# Mutating a minibinder against a legume glycosyltransferase

The target is a UDP-glycosyltransferase domain-containing protein from Phaseoleae, the bean tribe. The sequence used may represent just one domain.

Target sequence: MEQRSLHVVALPFPAEGHIKPMFNLAKLLRHKGHKITFVNTQHAHNRLQQSTDLPSFDTGFRFTFVADGLPHDVPPNNFSVILSSTSRSKVAEEFLEMLRSFVENPSQWGPPSCVVVDGMMSTIAMDAAEELGVPVIVFRTYSATATWVTIHVSKVIQEGVMKMQDPG

Starting 77-residue minibinder: MIDVEKFLEAVSYAPRSIKNRKRFAKIFKLLAKAVETGSEDDFREYFEALETLTPRELQDFLALAEMYFFLEEQENQ

The predicted pose of the binder on its target:
């Protein structure tokens, strides 16, 4: 009952099959009373309006985006372009600066309590969070090919991520 | 066939974890073998290797492995 309201920053991997599960998790956290900043890459933000149907006028859930340096017209399934080293570097820089701004100039929701990140983006979030002292929770979605392997590894990771969330 | 060097290039700039490159390559080769054979013994060897990683090393390895397989799936369309 007296559970404190957290400010959670969510960072999905920019593919629809990863964004949707992260969005569903974020909605569950919002339902529990937390404040959500849901961060897409700009290209994903521009292309996924329908699949990220907003809770209508929810003042505790906001969408934002980080620049990724991609042309507006890159098809959503062109991952060799979307995940180019240039675009990935830009996303990492922009996410660090965004998280820094949340820490240094927090909104009415306060500074980020944690980052919830898709496993395929975990290095970006962990690098930023280590610099800024923000805890990280890694959320993994799995391909069919690696599902059995990743399920067992995910159990071990969840235990390890809880330890990593305490780096101060 | 799974390409270990391509695996290590799959991360856009996974910073500081690069110092584990040889170790991650060895573990990814165990995964590649287990996926190709489907053998319970090969998967056991892979899981045992994963258990040698610190929590941060494990997160970095899994991010690389997942990115590699994701990109390979996109290239095979």
């Amino acid at each position: 009952m007296e559970q404190r309201s957290l400010h959670v920053v969510a960072l999905p991997f920019p593919a629809e099959g990863h964004i949707k599960p992260m969005f569903n998790l974020a909605k569950l956290l919002r339902h529990k009373g937390h404040k959500i900043t849901f961060v897409n890459t700009q290209h994903a933000h521009n292309r996924l309006q329908q699949s990220t149907d907003l809770p209508s006028f929810d003042t505790g859930f906001r969408f934002t985006f980080v620049a990724d340096g991609l042309p507006h017209d890159v098809p959503p399934n062109n991952f060799s372009v979307i995940l180019s080293s240039t675009s990935r570097s830009k996303v990492a820089e922009e996410f660090l600066e965004m998280l820094r701004s949340f820490v240094e100039n927090p909104s009415q929701w306060g500074p980020p309590s944690c980052v919830v990140v898709d496993g395929m983006m975990s290095t970006i979030a962990m690098d930023a969070a280590e610099e800024l002292g923000v805890p990280v929770i890694v959320f993994r979605t799995y391909s069919a090919t690696a599902t059995w392997v990743t399920i067992h590894v995910s159990k071990v990771i969840q235990e390890g991520v809880m330890k990593m969330q305490d780096p101060g | 066939m799974i390409d270990v060097e391509k695996f290590l290039e799959a991360v856009s700039y996974a910073p500081r974890s690069i110092k584990n490159r040889k170790r991650f390559a060895k573990i990814f080769k165990l995964l590649a073998k287990a996926v190709e054979t489907g053998s319970e013994d090969d998967f056991r060897e892979y899981f045992e290797a994963l258990e040698t990683l610190t929590p941060r090393e494990l997160q970095d390895f899994l991010a690389l492995a997942e990115m590699y397989f994701f990109l390979e799936e996109q290239e095979n369309q």

The site spanned several target helices and loops. It included a hydrophobic patch (Phe13, Phe79, Leu83, Met120), charged residues (Arg88, Asp127, Glu130, Arg140) and a helix bearing Trp148, Val149 and Val153.

All structures and binding outcomes here came from a model, and none was measured. Each round mutated the current lead, initially the starting design, and was judged against it.

## Round 1: glutamate 66 to alanine

Changing glutamate 66 to alanine made a poorer predicted binder. From the binder's fourth helix, Glu66 had touched target Met120 and formed a salt bridge with target Arg140. Alanine cannot pair with that charge, a plausible reason for the decline, although the mutant could not be placed reliably. The lead was unchanged.

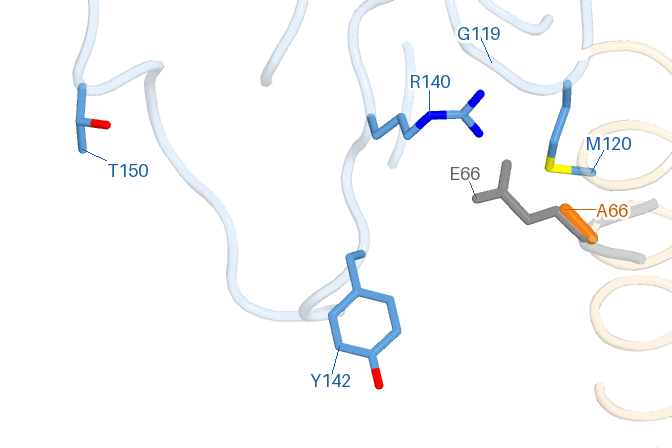
Glutamate 66 to alanine near target Met120 and Arg140, with the old side chain gray, the new one orange and target residues blue. Dashes in these pictures mark polar contacts in a single prediction; the description keeps to bonds found in a majority of the models.

## Round 2: valine 11 to serine and glutamine 74 to tryptophan

With valine 11 changed to serine and glutamine 74 to tryptophan, computed binding went down. Val11, in helix 1, had no persistent partner on the target, while Gln74, in helix 4, lay against target Phe79. The mutant's position was uncertain, so crowding by tryptophan could not be distinguished from an effect of serine. Both were dropped.

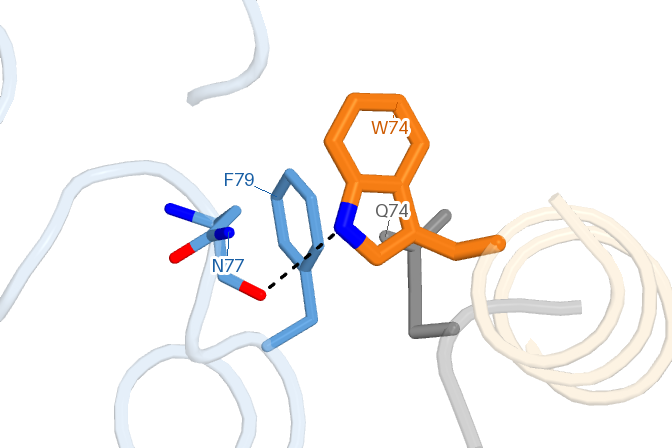
Glutamine 74 to tryptophan beside target Asn77 and Phe79.

## Round 3: arginine 56 to asparagine

Mutating arginine 56 to asparagine left the design less likely to bind, by the model. Arg56, in helix 4, had rested on target Met126 and formed salt bridges with target Asp127 and Glu130. No dependable complex emerged, but short, neutral asparagine presumably served that acidic pair less well. Arginine stayed.

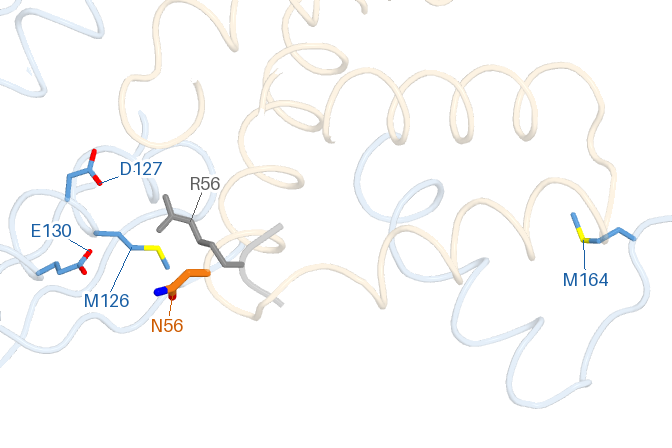
Arginine 56 to asparagine near target Met126, Asp127 and Glu130.

## Round 4: phenylalanine 43 to glutamine

Changing phenylalanine 43 to glutamine made a better predicted binder. Both side chains, in helix 3, lay against target Trp148, so that contact did not require an aromatic ring. The binder also settled differently, bringing its Arg16 against target Asp127. The benefit may have come from this repositioning. The mutant became the current lead.

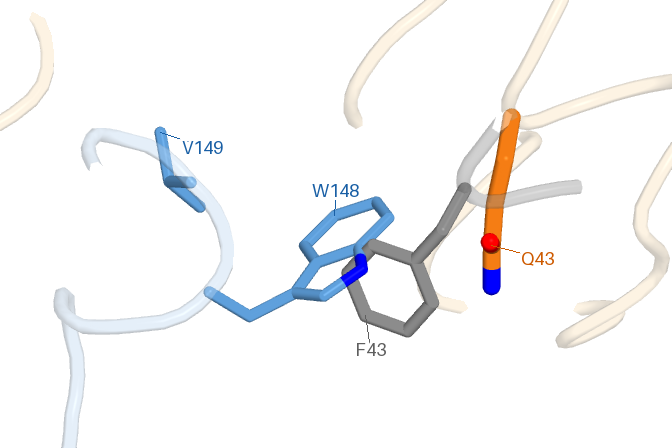
Phenylalanine 43 to glutamine beside target Trp148 and Val149.

## Round 5: leucine 30 to lysine

After leucine 30 was changed to lysine, computed binding stayed about level. Neither residue at this helix 2 position touched the target consistently, which probably explains why the added charge mattered so little. The mutation was not kept.

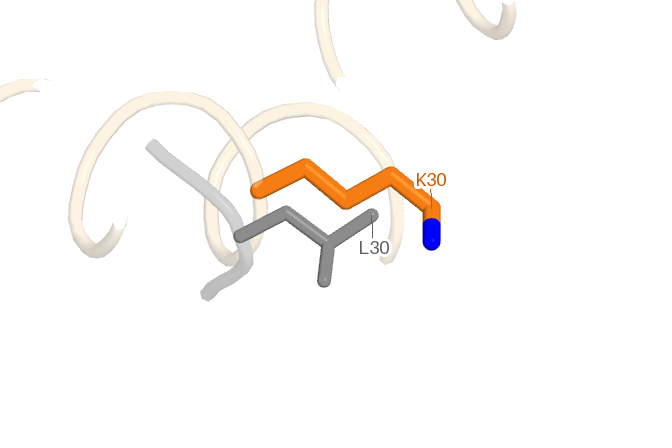
Leucine 30 to lysine, with no target residue near enough to draw.

## Round 6: phenylalanine 70 to leucine

Replacing phenylalanine 70 with leucine gave a much poorer predicted binder. Phe70, in helix 4, had nestled among target Phe13, Ala15, Phe79, Leu83 and Met120. Leucine is also hydrophobic, but it is smaller and lacks a flat ring, so it probably fitted this patch badly. The model found no convincing placement, and Phe70 remained.

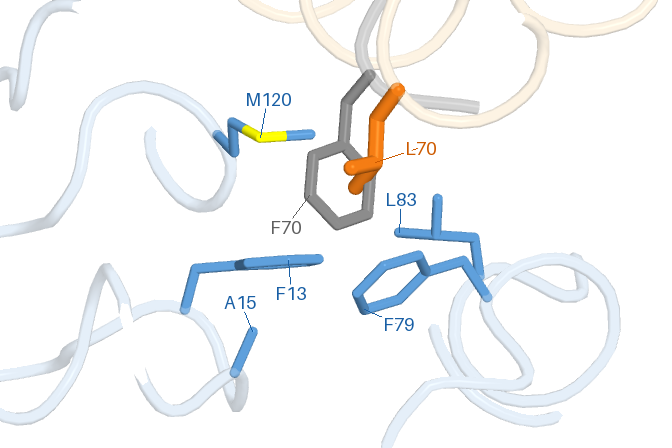
Phenylalanine 70 to leucine among target Phe13, Ala15, Phe79, Leu83 and Met120.

## Round 7: tyrosine 13 to methionine and glutamate 66 to aspartate

Mutating tyrosine 13 to methionine and glutamate 66 to aspartate left the design about as likely to bind, by the model. In the binder's loop, Tyr13 had touched target Ser85, whereas Met13 met target Leu83. Asp66 kept the Met120 contact and Arg140 salt bridge and added target Tyr142, suggesting that a shorter acid could serve.

The binder moved, gaining hydrogen bonds to target Ser85 and Asp127 but losing contacts that included target Phe79 and Val153. The current lead stood.

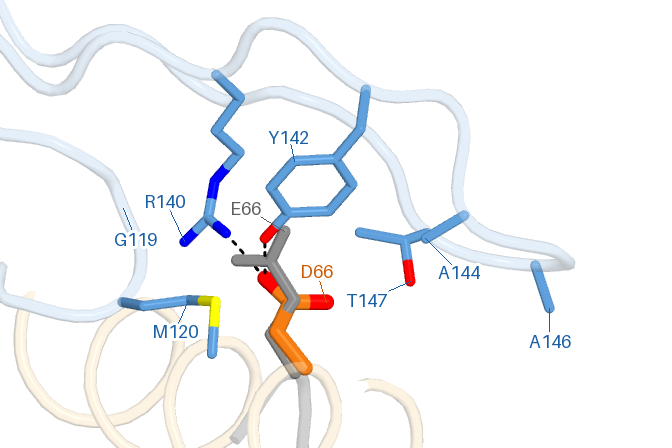
Glutamate 66 to aspartate near target Met120, Arg140 and Tyr142.

## Round 8: glutamine 59 to arginine

Computed binding went down sharply when glutamine 59 became arginine. Gln59, in helix 4, had touched target Met126 and Val138 and hydrogen-bonded to target Arg140. A longer, positive side chain could crowd this spot and repel Arg140, though the complex was too uncertain to show it. Glutamine was retained.

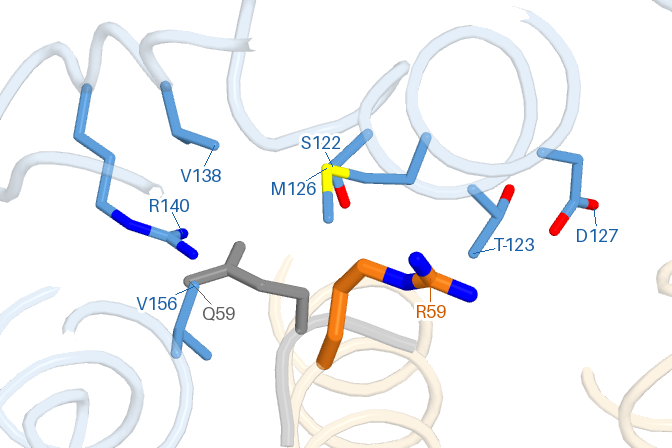
Glutamine 59 to arginine near target Met126, Val138 and Arg140.

## Round 9: phenylalanine 47 to tyrosine and alanine 63 to glutamate

Changing phenylalanine 47 to tyrosine and alanine 63 to glutamate made the design more likely to bind, by the model. In helix 3, Phe47 had leaned on target His152, while Tyr47 only grazed it and Trp148. In helix 4, Glu63 kept alanine's contact with target Met120 and added hydrogen bonds to the backbones and side chains of target Ser122 and Thr123. Binder Leu62 lost touch with target Val153.

A carboxylate accepts hydrogen bonds well from backbone amides and hydroxyls, but this paired change could not assign the credit. Both mutations entered the current lead.

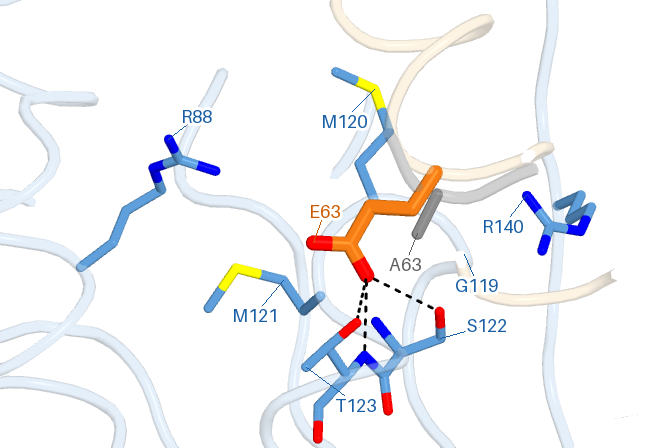
Alanine 63 to glutamate near target Met120, Ser122 and Thr123.

## Round 10: phenylalanine 69 to leucine

With phenylalanine 69 changed to leucine, computed binding hardly moved. Phe69, in helix 4, had lacked a regular target partner, and Leu69 reached target Tyr142. The binder readjusted, gaining contacts with target Ser80, Leu83 and Ser85 while its Arg16 lost a salt bridge to target Asp127. These changes may have cancelled out, and leucine was not adopted.

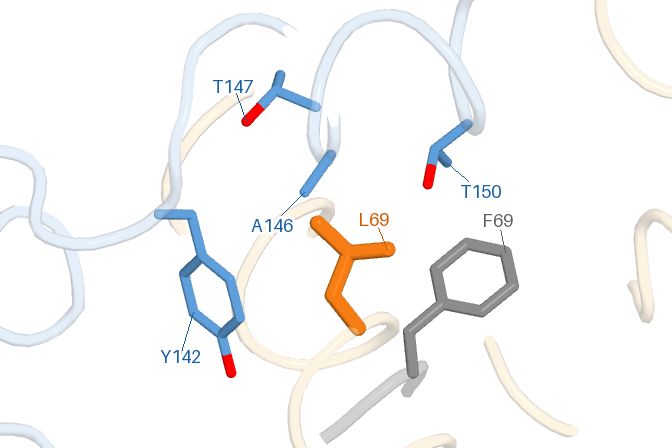
Phenylalanine 69 to leucine near target Tyr142, Ala146 and Thr147.

## Round 11: glutamate 63 to asparagine

Mutating glutamate 63 to asparagine produced a far poorer predicted binder. Asn63 still touched target Met120 and hydrogen-bonded to Thr123, but it lost the bonds to the Ser122 side chain and to both residues' backbones. New contacts elsewhere, with target Trp148, Val149 and Val153, did not compensate. Glutamate's reach and charge apparently mattered, and it stayed.

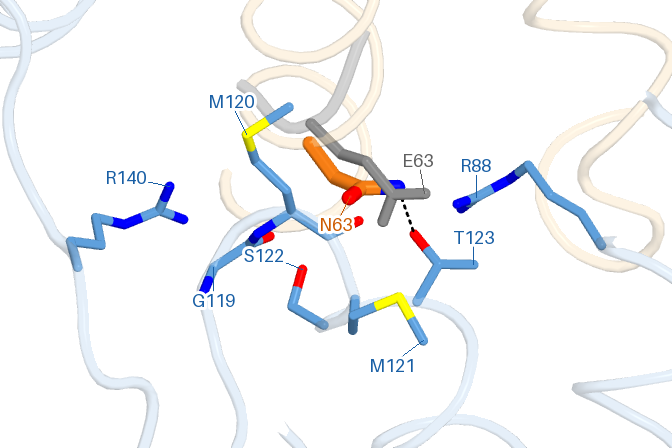
Glutamate 63 to asparagine near target Met120, Ser122 and Thr123.

## Round 12: leucine 62 to glutamine and glutamate 66 to lysine

When leucine 62 became glutamine and glutamate 66 became lysine, computed binding went down steeply. Both original helix 4 residues had met target Arg140, Leu62 through packing and Glu66 through its salt bridge. Lysine would turn that attraction into repulsion, but the glutamine's share was unknown and the mutant had no trustworthy placement. Neither was kept.

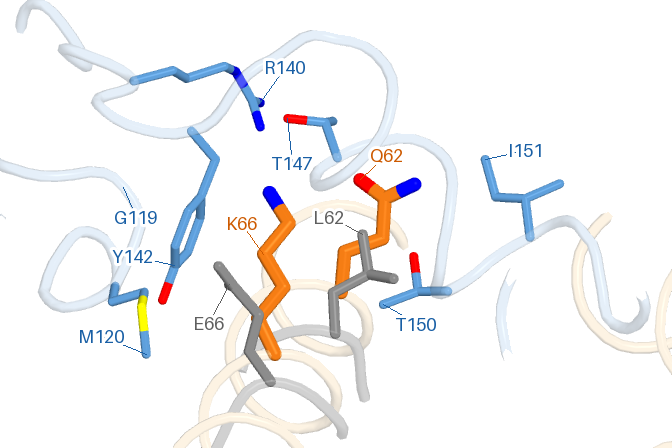
Leucine 62 to glutamine and glutamate 66 to lysine near target Met120, Arg140 and Tyr142.

## Round 13: glutamate 63 to serine

The design was less likely to bind, by the model, with glutamate 63 changed to serine. Ser63 still touched target Met120, but bonded to the backbones of target Gly119 and Met120 instead of Ser122 and Thr123. Binder Asp60 also lost its hydrogen bond to Thr123.

Those substitute backbone bonds may explain why serine cost less than asparagine, although neither reproduced glutamate's network. The current lead kept Glu63.

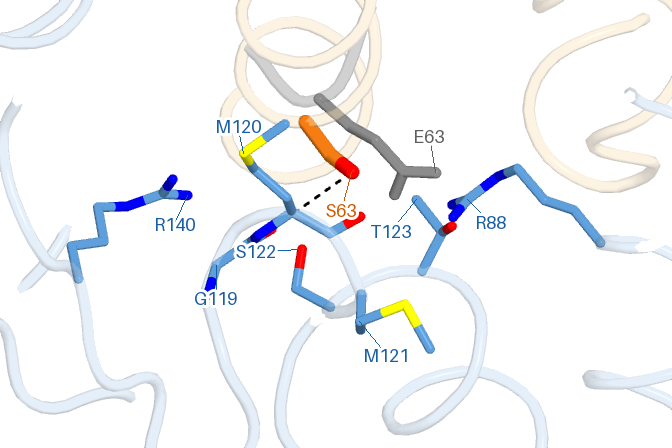
Glutamate 63 to serine near target Gly119, Met120, Ser122 and Thr123.

## Round 14: methionine 67 to isoleucine

Computed binding went up when methionine 67 became isoleucine. Met67, in helix 4, had touched target Phe13, Leu83 and Met120, whereas Ile67 kept only Met120. Elsewhere, the backbones of binder Ala10 and Val11 gained hydrogen bonds to target Ser85 and Arg88, and binder Tyr13 reached target Ser89. Binder Gln59 and Leu62 let go of target Arg140, and Glu63 lost its bond to the Ser122 side chain.

The local contacts did not explain the gain, but the shorter, branched residue may have let helix 1 approach the target. This became the current lead.

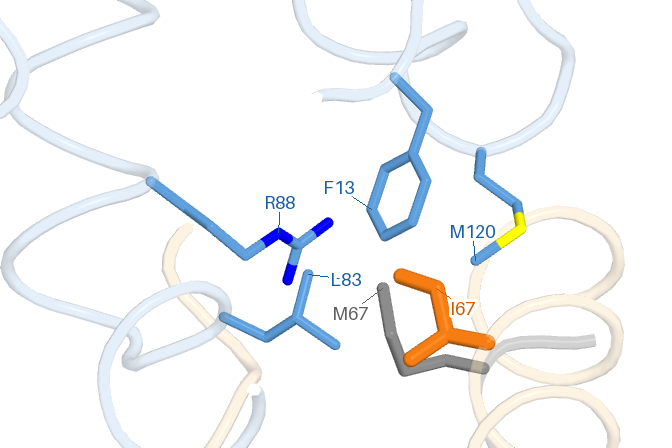
Methionine 67 to isoleucine near target Phe13, Leu83 and Met120.

## Round 15: glutamate 66 to isoleucine

Changing glutamate 66 to isoleucine made the design far less likely to bind, by the model. Ile66 touched target Met120 and Tyr142, but the Arg140 salt bridge was gone, as were the helix 1 backbone bonds to target Ser85 and Arg88. New hydrogen bonds from binder Gln59 and Glu63 to target Ser122 did not make up for this.

Together with the alanine, aspartate and lysine variants, this suggested that position 66 needed a negative charge. Glutamate remained.

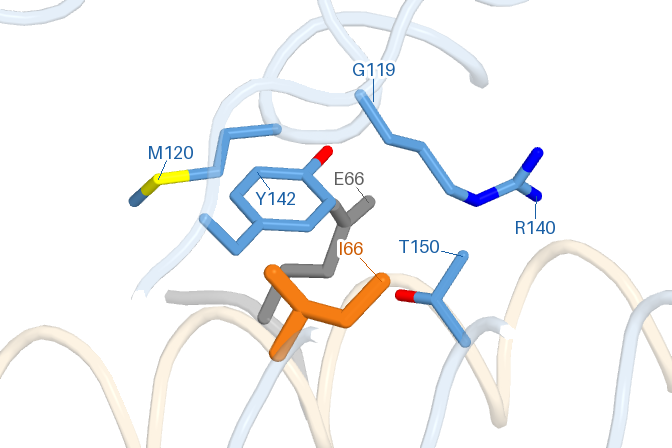
Glutamate 66 to isoleucine near target Met120, Arg140 and Tyr142.

## Round 16: arginine 56 to asparagine and phenylalanine 70 to tryptophan

Mutating arginine 56 to asparagine and phenylalanine 70 to tryptophan yielded a much poorer predicted binder. Arg56 had been paired with target Glu130, and Phe70 had sat against target Phe13, Phe79 and Met120. The model could not settle on an arrangement for the mutant. Tryptophan may have been too bulky, but Asn56 had already been unfavorable alone, so the blame could not be divided. Both were discarded.

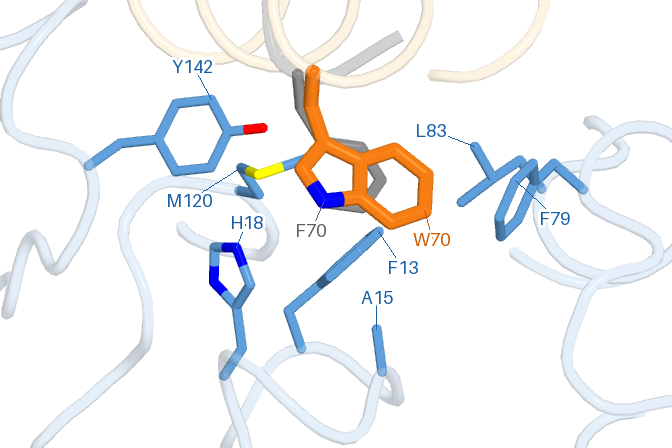
Phenylalanine 70 to tryptophan among target Phe13, Phe79, Leu83 and Met120.

## Round 17: alanine 10 to histidine

Replacing alanine 10 with histidine gave a better predicted binder. Ala10, in helix 1, had offered only a backbone hydrogen bond to target Ser85. His10 kept it, bonded further with Ser85, lay against target Ser84 and hydrogen-bonded to the side chain and backbone of target Ser80. Binder Ile67 also reached target Leu83. Histidine's ring can both donate and accept hydrogen bonds, which probably suited this serine-rich stretch. The mutation was kept.

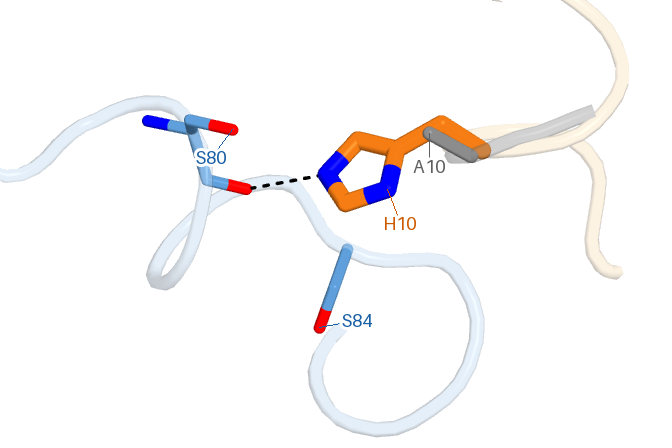
Alanine 10 to histidine beside target Ser80 and Ser84.

## The final design

The round 17 design was the best overall, a far better predicted binder than the start, with a confidently modelled interface. It carried His10, Gln43, Tyr47, Glu63 and Ile67.

Final sequence: MIDVEKFLEHVSYAPRSIKNRKRFAKIFKLLAKAVETGSEDDQREYYEALETLTPRELQDFLELAEIYFFLEEQENQ

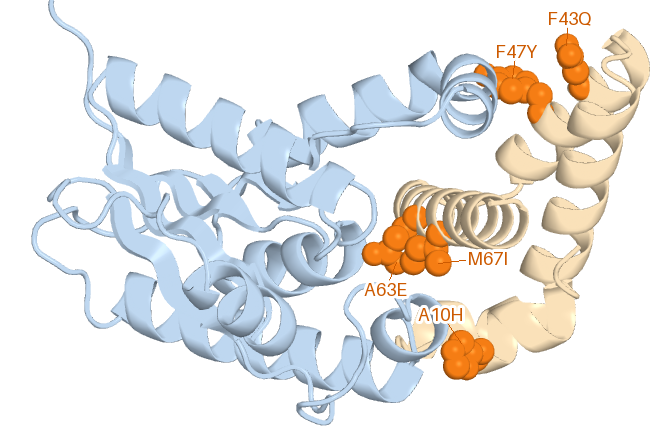
The final complex, with the target pale blue, the binder pale orange and side chains that differ from the start as orange spheres.

## What this target wants from a binder

The predictions favored an interface carried mainly by helix 4. They preferred phenylalanine at binder position 70, against target Phe13, Phe79, Leu83 and Met120, with isoleucine beside it at 67. Around that hydrophobic center they favored an acid at 66 for target Arg140, arginine at 56 for target Asp127 and Glu130, and glutamate at 63. In the final model, Glu63 bonded to target Ser122 and Thr123 and formed a salt bridge with Arg88.

Beyond helix 4, they favored histidine at binder position 10 for the target's serines and glutamine over phenylalanine at 43, beside target Trp148. Positions 30 and 69 tolerated the substitutions tried.

The changes to avoid, by these predictions, were removing the negative charge at 66, shortening 56 or 63 to a neutral residue, placing arginine at 59 and trading the ring at 70 for leucine.